# An antibody Fv against a plasmid stabilization protein

A tyrosine on one of the target's helices is the landmark of this site, with two heavy-chain loops of the starting antibody converging on it. The target is a plasmid stabilization protein from Bacteroidota. All structures and binding effects here are computed and await experimental confirmation.

Target: MARKIIWSNQAQQDRKEILKFWFIKTRSKAYSKILNQQFNYSIKLLQTHPYIGKSTNIEEIKIKIVRDYFLIYKFNEKELIIISLWDSRQDPIQLKELIS

Starting Fv: VH: QVQLPESGPRLVKPSETLSLTCSVSGESITNDDNDWTWIRQHPGKGLEWIGNIFVLGTTDYSPSLKTRLTISIDTSKNQFYLRLNSATAADTAVYYCAREHRSLDIETLTLYSLDVWGQGTTVTVSS VL: DIVMTQSPLSLPVTPGEPASISCRSSQSVRYNTTNNRLDWYLQKPGQSPQLLIYLASNRFSGVPDRFSGSGSGTYFTLKISRVEAEDVGVYYCMQSLQLPYTFGQGTKVEIK

A model of the two together, with the target as the first chain:
């Protein structure tokens, strides 16, 4: 059975900001749509195979790479919880505070 | 172990379409940690990145080739393809497929690069 | 496009001696505060390229420790501490910061 997908408030906001950034930068929805499709593809894979992500120093929290973004998530038997979408180009100190 | 043999015609006439196949073995082409890449090497010159494809069929193309270039994927055959229209002598090269593998080292927070290459196939564009 | 410039283009070496190859980019290839998107590849005679160094300074699996990479921003160096006969071939740097990915012209290392 596939887990129920739960987007945190932070992750919903992260996704909106990422897609808006690429819409403004490219002046087209084309790349934003592709990027969102890749997010959704990886999330669907994680619904049934959540262990494939990279472990972090916080038990339960894992990372899946989607293009230049880290999809930060946790899961249990029934739920897949999307915690944040992190731009891998940002200062890694802030990321380490989130996952350690 | 992952292998990426290239195949296709070795001789292409000018103005015709150059078509190549990369067969992925030892791994599923559907692994979403990878982009599947074409690179070519011109005689007496260096390497040129052509483009890549992700499992969903989304592509990135070199701007210099974009108008003539199509990269496609067939997950049922575990293959991806290069088509380059309107071939000229300048397209004579050794063509490689390669895997761009992305992984995370939590200590370095790093992404990896072209870690597996095919053996290459020579394509000559000549009348 | 980011232009990658290697020096020297030809490097005759004596086995047992050190060798050094430089790579300069037309703009910074810095990815974040710690990493640069700069790789080194070796193409031995008759072979396809193989990854040696990724992110400027990390040796790929199976690469001997006589190979080392350093540098940041726009200037990078690959060093071979003691050249062996099997090290002959063409060395390429490549930036993977932005598309299109671009390679240096190559440095041919050969035994003199």
């Amino acid at each position: 059975m596939a887990r129920k997908i739960i987007w945190s408030n932070q992750a919903q906001q992260d996704r909106k900001e990422i897609l808006k950034f690429w819409f403004i930068k490219t002046r087209s929805k084309a790349y934003s749509k592709i990027l969102n499709q890749q997010f959704n593809y990886s999330i669907k894979l994680l619904q049934t195979h959540p262990y494939i992500g990279k472990s972090t120093n916080i038990e339960e929290i894992k990372i899946k790479i989607v293009r230049d973004y880290f999809l930060i998530y946790k899961f249990n038997e029934k739920e897949l919880i999307i915690i944040s979408l992190w731009d891998s180009r940002q200062d890694p100190i802030q990321l380490k505070e989130l996952i350690s | 172990q992952v292998q990426l043999p290239e195949s296709g015609p070795r001789l292409v006439k000018p103005s015709e379409t150059l078509s190549l196949t990369c067969s992925v073995s030892g791994e599923s082409i559907t692994n979403d940690d990878n982009d599947w890449t074409w690179i070519r090497q011109h005689p007496g010159k260096g390497l040129e990145w052509i483009g890549n494809i992700f499992v969903l069929g989304t592509t990135d193309y070199s701007p210099s080739l974009k108008t003539r270039l199509t990269i496609s994927i067939d997950t049922s055959k575990n293959q991806f393809y290069l088509r380059l229209n309107s071939a000229t002598a300048a397209d004579t090269a050794v063509y490689y497929c390669a895997r761009e593998h992305r992984s995370l080292d939590i200590e370095t927070l790093t992404l990896y690069s072209l870690d597996v290459w095919g053996q290459g196939t020579t394509v000559t564009v000549s009348s | 496009d980011i232009v990658m410039t290697q020096s020297p283009l030809s490097l005759p070496v004596t086995p047992g001696e050190p060798a050094s190859i430089s790579c300069r980019s037309s703009q910074s290839v810095r990815y974040n505060t710690t990493n640069n998107r700069l790789d080194w590849y070796l193409q031995k005679p008759g072979q396809s390229p193989q990854l040696l160094i990724y992110l400027a300074s990390n040796r790929f699996s199976g690469v001997p420790d006589r190979f080392s990479g350093s540098g940041s921003g726009t200037y990078f160096t690959l060093k071979i501490s003691r050249v062996e006969a099997e090290d002959v071939g063409v060395y390429y740097c490549m930036q993977s910061l932005q598309l299109p990915y671009t390679f240096g012209q190559g440095t041919k290392v050969e035994i003199k």

Numbering runs sequentially along each chain, not by an antibody scheme. Heavy-chain CDR-H1 and CDR-H2 meet that tyrosine, Tyr41, while CDR-H3 covers the target's Ile63, Ile65 and Phe70. Light-chain CDR-L1 reaches its Asp68 and Ser88. The starting Fv is the first running best.

## Heavy-chain L56Y+R102L

Leu56 in CDR-H2 rests on the target's Gln37, Gln38 and Tyr41, and Arg102 in CDR-H3 on its Ile65. The variant's predicted grip loosens sharply, and it is dropped. No reliable pose emerges, so crowding by the tyrosine and loss of charge remain only possible causes.

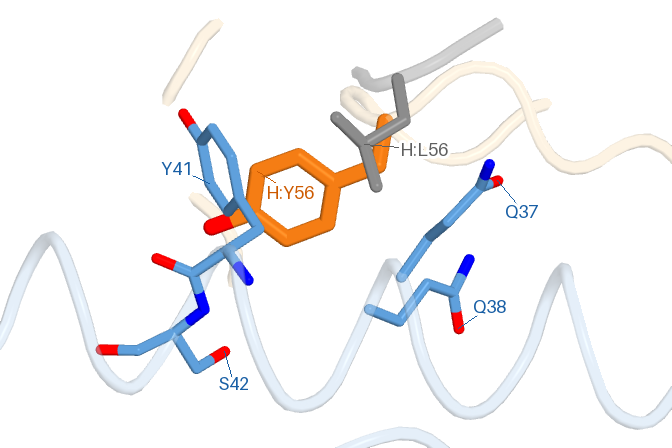
Heavy-chain L56Y on the earlier pose near target Gln38 and Tyr41, with the old side chain gray, the new orange and target residues blue. Here and below, any dashes link polar atoms that lie close in one sampled model; the discussion ignores those that don't recur across predictions.

## Heavy-chain T58Y+L104I

Thr58 in CDR-H2 touches the target's Ile34 and hydrogen-bonds to its Gln38. Leu104 in CDR-H3 lies against target Lys54, Ile63, Ile65 and Phe70. Carrying both mutations, the binder forms a stronger predicted interaction and becomes the running best.

Tyr58 spans Ile34, Gln37 and Gln38 and hydrogen-bonds to Gln37. Ile104 keeps the packing but loses a backbone hydrogen bond to Lys54. The salt bridge to target Arg67 passes from heavy-chain Asp60 to Asp35. Broader helix coverage may explain the gain, though neither mutation is tested alone.

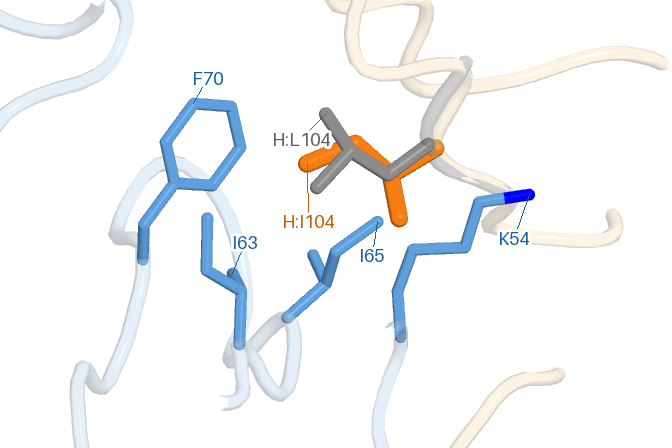
Heavy-chain L104I among target Lys54, Ile63, Ile65 and Phe70.

## Heavy-chain S103L+D115L

In CDR-H3, Ser103 grazes the target's Ile65, and Asp115 makes no lasting contact. Modelled in complex, the variant is seemingly a stronger binder and becomes the running best. Neither leucine adds contact. Heavy-chain Leu111 gains target Asp68, while Ile106 loses target Ile99 and Leu109 loses target Pro92, so the effect may come from reshaping the loop.

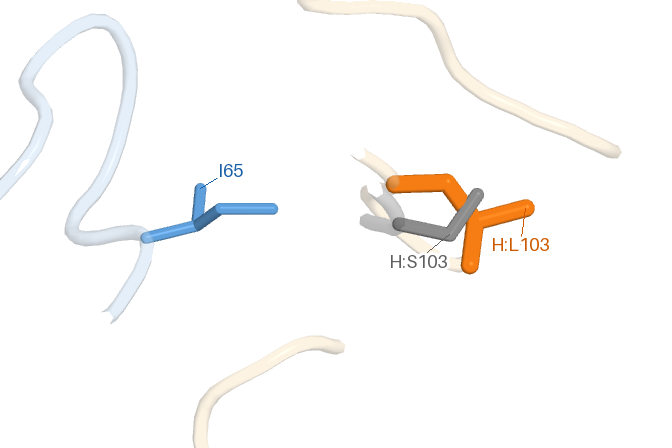
Heavy-chain S103L beside target Ile65.

## Heavy-chain Y58L+L109I

Tyr58 covers the target's Ile34, Gln37 and Gln38, and Leu109 in CDR-H3 meets its Leu95, Lys96 and Ile99. All told, the variant is predicted to bind more weakly and is set aside. Leu58 retains only Ile34, while Ile109 trades Ile99 for Phe70. Uncovering the glutamines is a plausible cost.

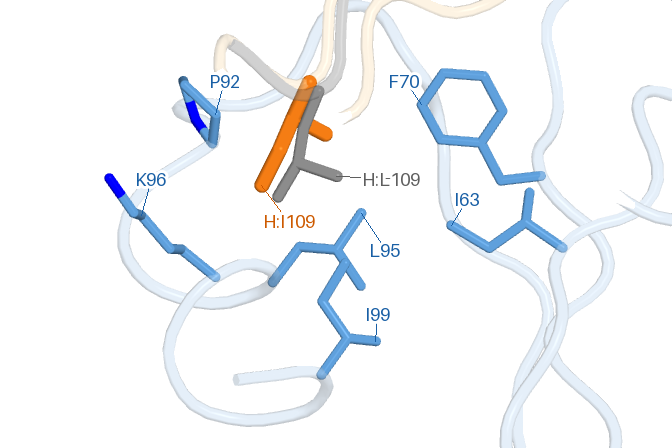
Heavy-chain L109I near target Phe70, Leu95, Lys96 and Ile99.

## Heavy-chain L56T+L109V

Leu56 lies on the target's Gln37, Gln38 and Tyr41, and Leu109 on its Leu95, Lys96 and Ile99. The predicted grip neither tightens nor loosens appreciably, and the running best stands. Thr56 keeps only Tyr41, while Val109 reaches Phe70, Pro92, Leu95 and Lys96. Smaller side chains seem tolerable here, as does losing the hydrogen bond from heavy-chain Tyr58.

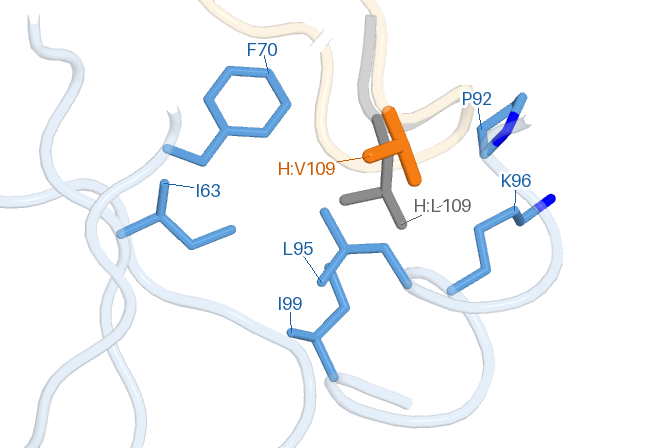
Heavy-chain L109V near target Phe70, Pro92, Leu95 and Lys96.

## Heavy-chain Y58V + light-chain R37D

Tyr58 sits on the target's Ile34, Gln37 and Gln38, and Arg37 in CDR-L1 forms a salt bridge with its Asp68. With these mutations, the predicted interaction is far weaker than that of the running best, which is kept. Val58 touches only Ile34, and Asp37 has no steady partner. Lost helix coverage and an acid near Asp68 could both contribute.

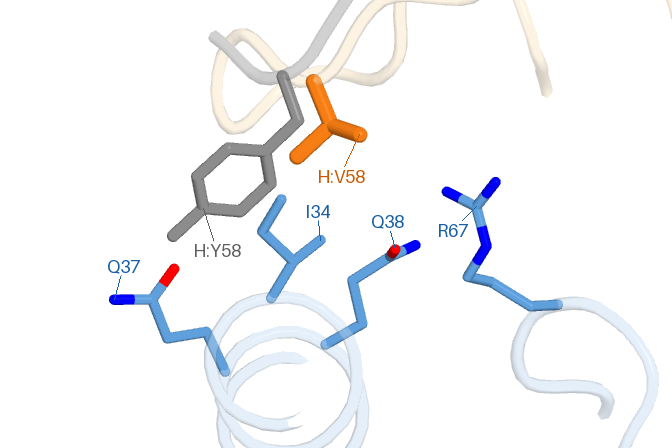
Heavy-chain Y58V near target Ile34, Gln37, Gln38 and Arg67.

## Heavy-chain D32E+R102I

Asp32 in CDR-H1 touches the target's Tyr41 and Leu45, hydrogen-bonds to its Ser42 and pairs with its Lys64. Arg102 meets target Ile65 and the like-charged Arg67. The modelled variant appears a much weaker binder and is discarded. Its pose is uncertain. Glutamate may overshoot the aspartate's partners, or the arginine may matter despite its positive neighbour.

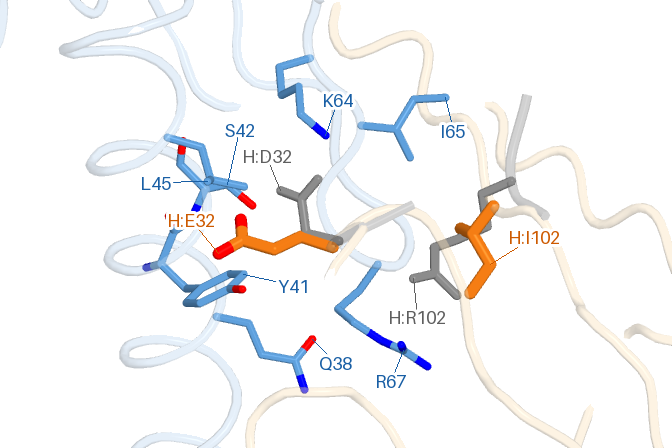
Heavy-chain D32E+R102I on the earlier pose near target Ser42, Lys64, Ile65 and Arg67.

## Heavy-chain L56Y+R102E

Leu56 contacts the target's Gln37, Gln38 and Tyr41, and Arg102 its Ile65 and Arg67. Overall, the variant is predicted to bind far more weakly and is not kept. No dependable pose is found. Glutamate could in principle pair with Arg67, but it does not rescue a design carrying Tyr56.

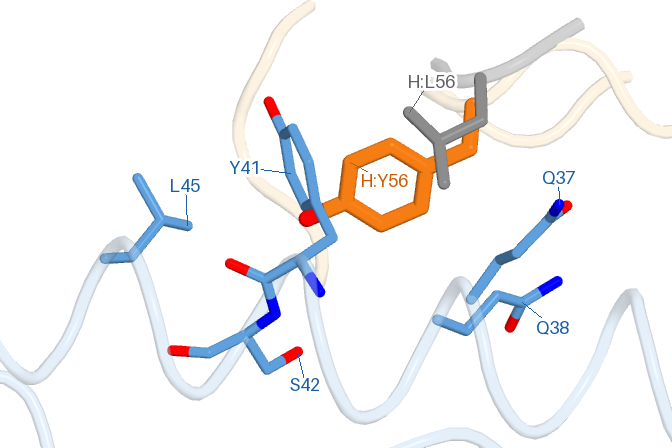
Heavy-chain L56Y on the earlier pose near target Gln37, Gln38 and Tyr41.

## Heavy-chain T30L + light-chain Y31S

Thr30 in CDR-H1 makes a backbone hydrogen bond to the target's Tyr41. Tyr31 in CDR-L1 touches target Ser88 and Arg89, hydrogen-bonding to the former. The computed grip is about the same, leaving the running best in place. Leu30 preserves the bond, which needs no particular side chain. Ser31 loses contact, perhaps offset by new packing from heavy-chain Tyr58 and Leu109.

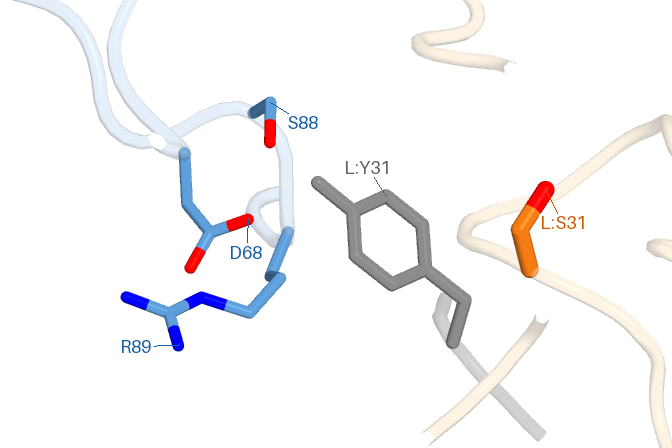
Light-chain Y31S near target Asp68, Ser88 and Arg89.

## Heavy-chain E107L + light-chain Y31H

Glu107 in CDR-H3 makes a backbone hydrogen bond to the target's Lys96, and Tyr31 engages its Ser88 and Arg89. So mutated, the binder forms a weaker predicted interaction and is passed over. Leu107 only brushes Lys96, and His31 packs without a hydrogen bond. Since serine was tolerated at light-chain 31, suspicion falls on removing the acid near Lys96.

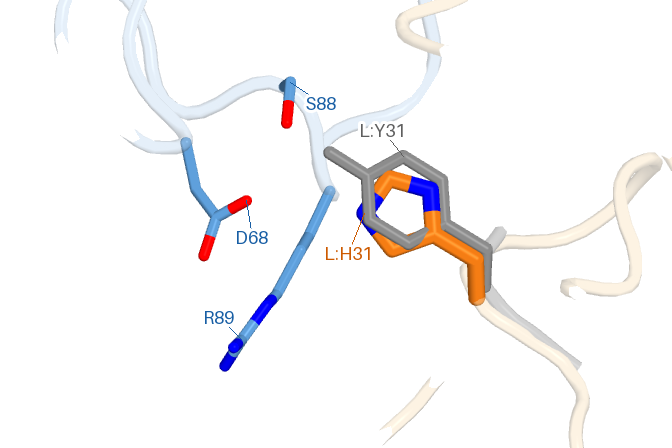
Light-chain Y31H near target Asp68, Ser88 and Arg89.

## Heavy-chain V55W+L56E

These CDR-H2 neighbours both touch the target's Tyr41, and Leu56 also meets its Gln37 and Gln38. In the model, the variant looks a far weaker binder and is dropped. Trp55 finds no stable contact, Glu56 skims Gln38, and heavy-chain Thr30 and Asp32 lose their hydrogen bonds. Added bulk and charge may dislodge both loops from the helix.

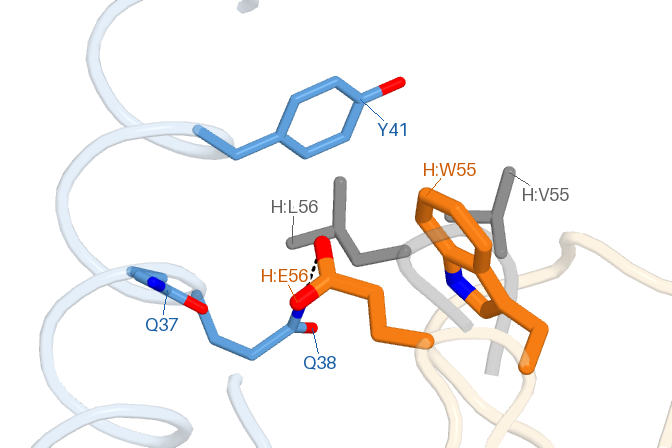
Heavy-chain V55W+L56E near target Gln37, Gln38 and Tyr41.

## Heavy-chain V55S+R102F

Val55 leans on the target's Tyr41, and Arg102 on its Ile65 and Arg67. On balance, the variant is expected to bind far more weakly and is set aside. Ser55 loses Tyr41, and Phe102 scarcely reaches Ile65. Four different replacements of Arg102 have now accompanied large losses, which implicates it, though each came with a second mutation.

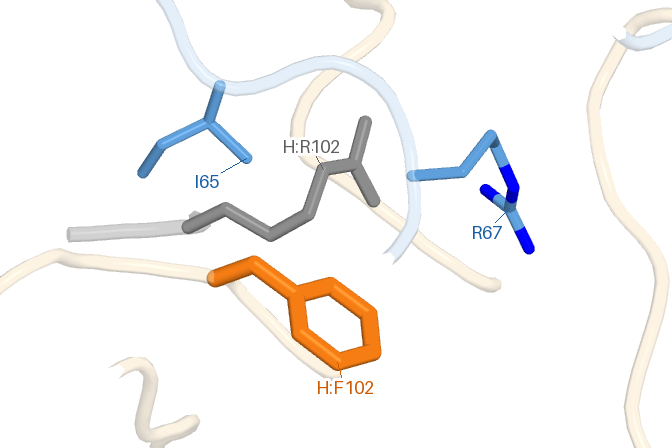
Heavy-chain R102F beside target Ile65 and Arg67.

## Heavy-chain L56V+I106V

Leu56 covers the target's Gln37, Gln38 and Tyr41, and Ile106 in CDR-H3 its Lys54, Ser55 and Thr56. The predicted grip barely changes, and the running best stays. Val56 grazes Ile34 and Gln38, Val106 keeps only Lys54, and heavy-chain Thr30 and Val55 release Tyr41. New contacts from heavy-chain Phe54 and Arg102 to target Arg67 may compensate.

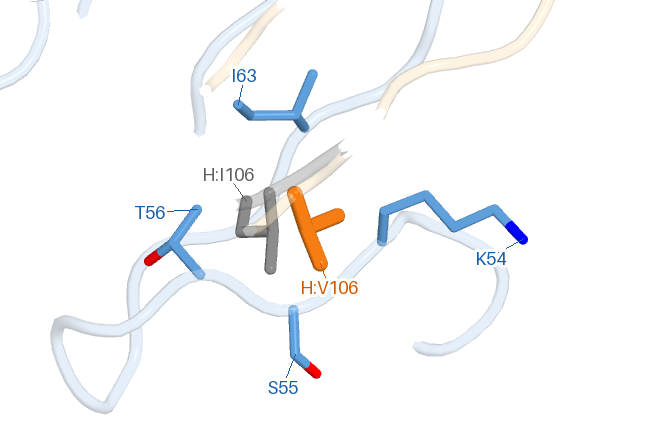
Heavy-chain I106V near target Lys54, Ser55, Thr56 and Ile63.

## Heavy-chain L109K + light-chain R37Q

Leu109 nestles against the target's Leu95, Lys96 and Ile99, and Arg37 pairs with its Asp68. Carrying these mutations, the binder forms a much weaker predicted interaction and is discarded. No convincing pose results. Lysine probably suits a largely nonpolar patch poorly, and glutamine cannot form the salt bridge.

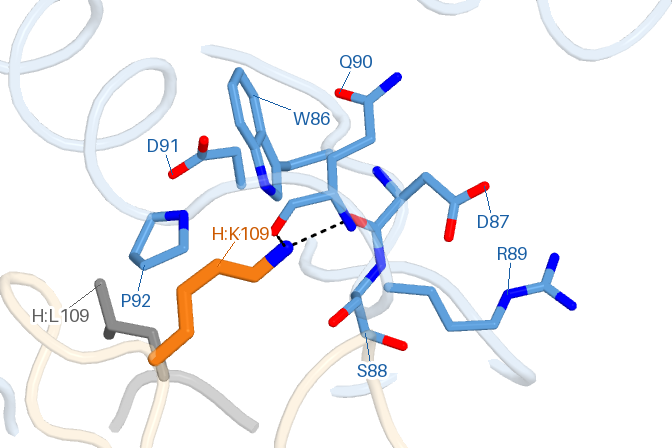
Heavy-chain L109K with target Trp86 through Pro92.

## Heavy-chain F54H + light-chain N32L

Phe54 in CDR-H2 rests on the target's Gln38, and Asn32 in CDR-L1 lightly touches its Ser88, Arg89, Gln90 and Pro92. Modelled with the target, the variant is seemingly a weaker binder and is not kept. His54 adds a hydrogen bond to Gln38 and Leu32 packs on Arg89. However, heavy-chain Asp35 loses its salt bridge to target Arg67, which may outweigh both.

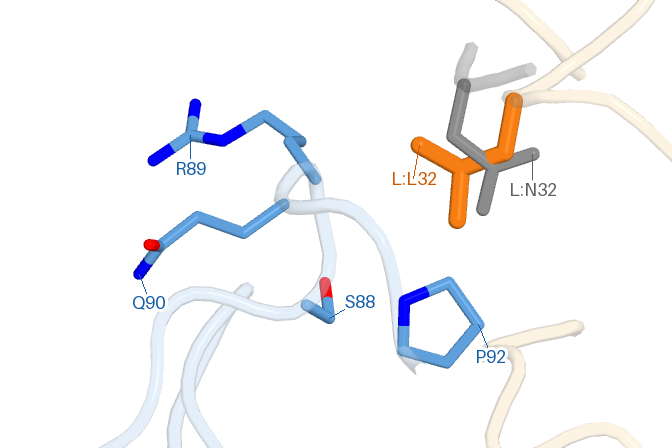
Light-chain N32L near target Ser88, Arg89, Gln90 and Pro92.

## The overall best design

The best design carries heavy-chain T58Y+S103L+L104I+D115L. It is predicted to bind far better than the starting Fv, with moderate confidence in the modelled interface.

Final Fv: VH: QVQLPESGPRLVKPSETLSLTCSVSGESITNDDNDWTWIRQHPGKGLEWIGNIFVLGYTDYSPSLKTRLTISIDTSKNQFYLRLNSATAADTAVYYCAREHRLIDIETLTLYSLLVWGQGTTVTVSS VL: DIVMTQSPLSLPVTPGEPASISCRSSQSVRYNTTNNRLDWYLQKPGQSPQLLIYLASNRFSGVPDRFSGSGSGTYFTLKISRVEAEDVGVYYCMQSLQLPYTFGQGTKVEIK

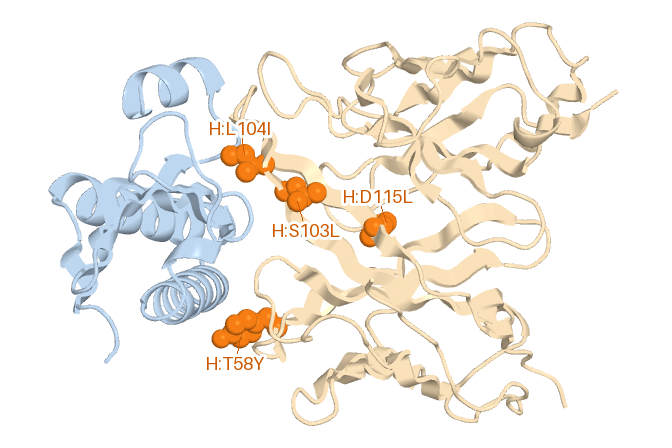
The final complex, with the target pale blue, the binder pale orange and the mutated side chains as orange spheres.

## What this target wants from a binder

Because every variant pairs two mutations, single-position preferences are inferences. Along the target's Ile34-to-Tyr41 helix, the predictions favor tyrosine at heavy-chain 58, valine at 55 and a modest, uncharged side chain at 56. Over the target's Ile63, Ile65 and Phe70, and its Leu95 and Ile99, they favor aliphatic residues at heavy-chain 104, 109 and 111. The leucines at heavy-chain 103 and 115 seem to help indirectly, one or both.

The predictions also favor matched charges: heavy-chain Asp32 and Asp33 with target Lys64, heavy-chain Asp35 with target Arg67, and light-chain Arg37 with target Asp68. Heavy-chain Arg102 and Glu107 appear worth keeping, whereas heavy-chain 30 and light-chain 31 look more forgiving. The changes to avoid are replacing either arginine, shrinking heavy-chain Tyr58, and putting bulk or charge at heavy-chain 55 and 56 or lysine at 109.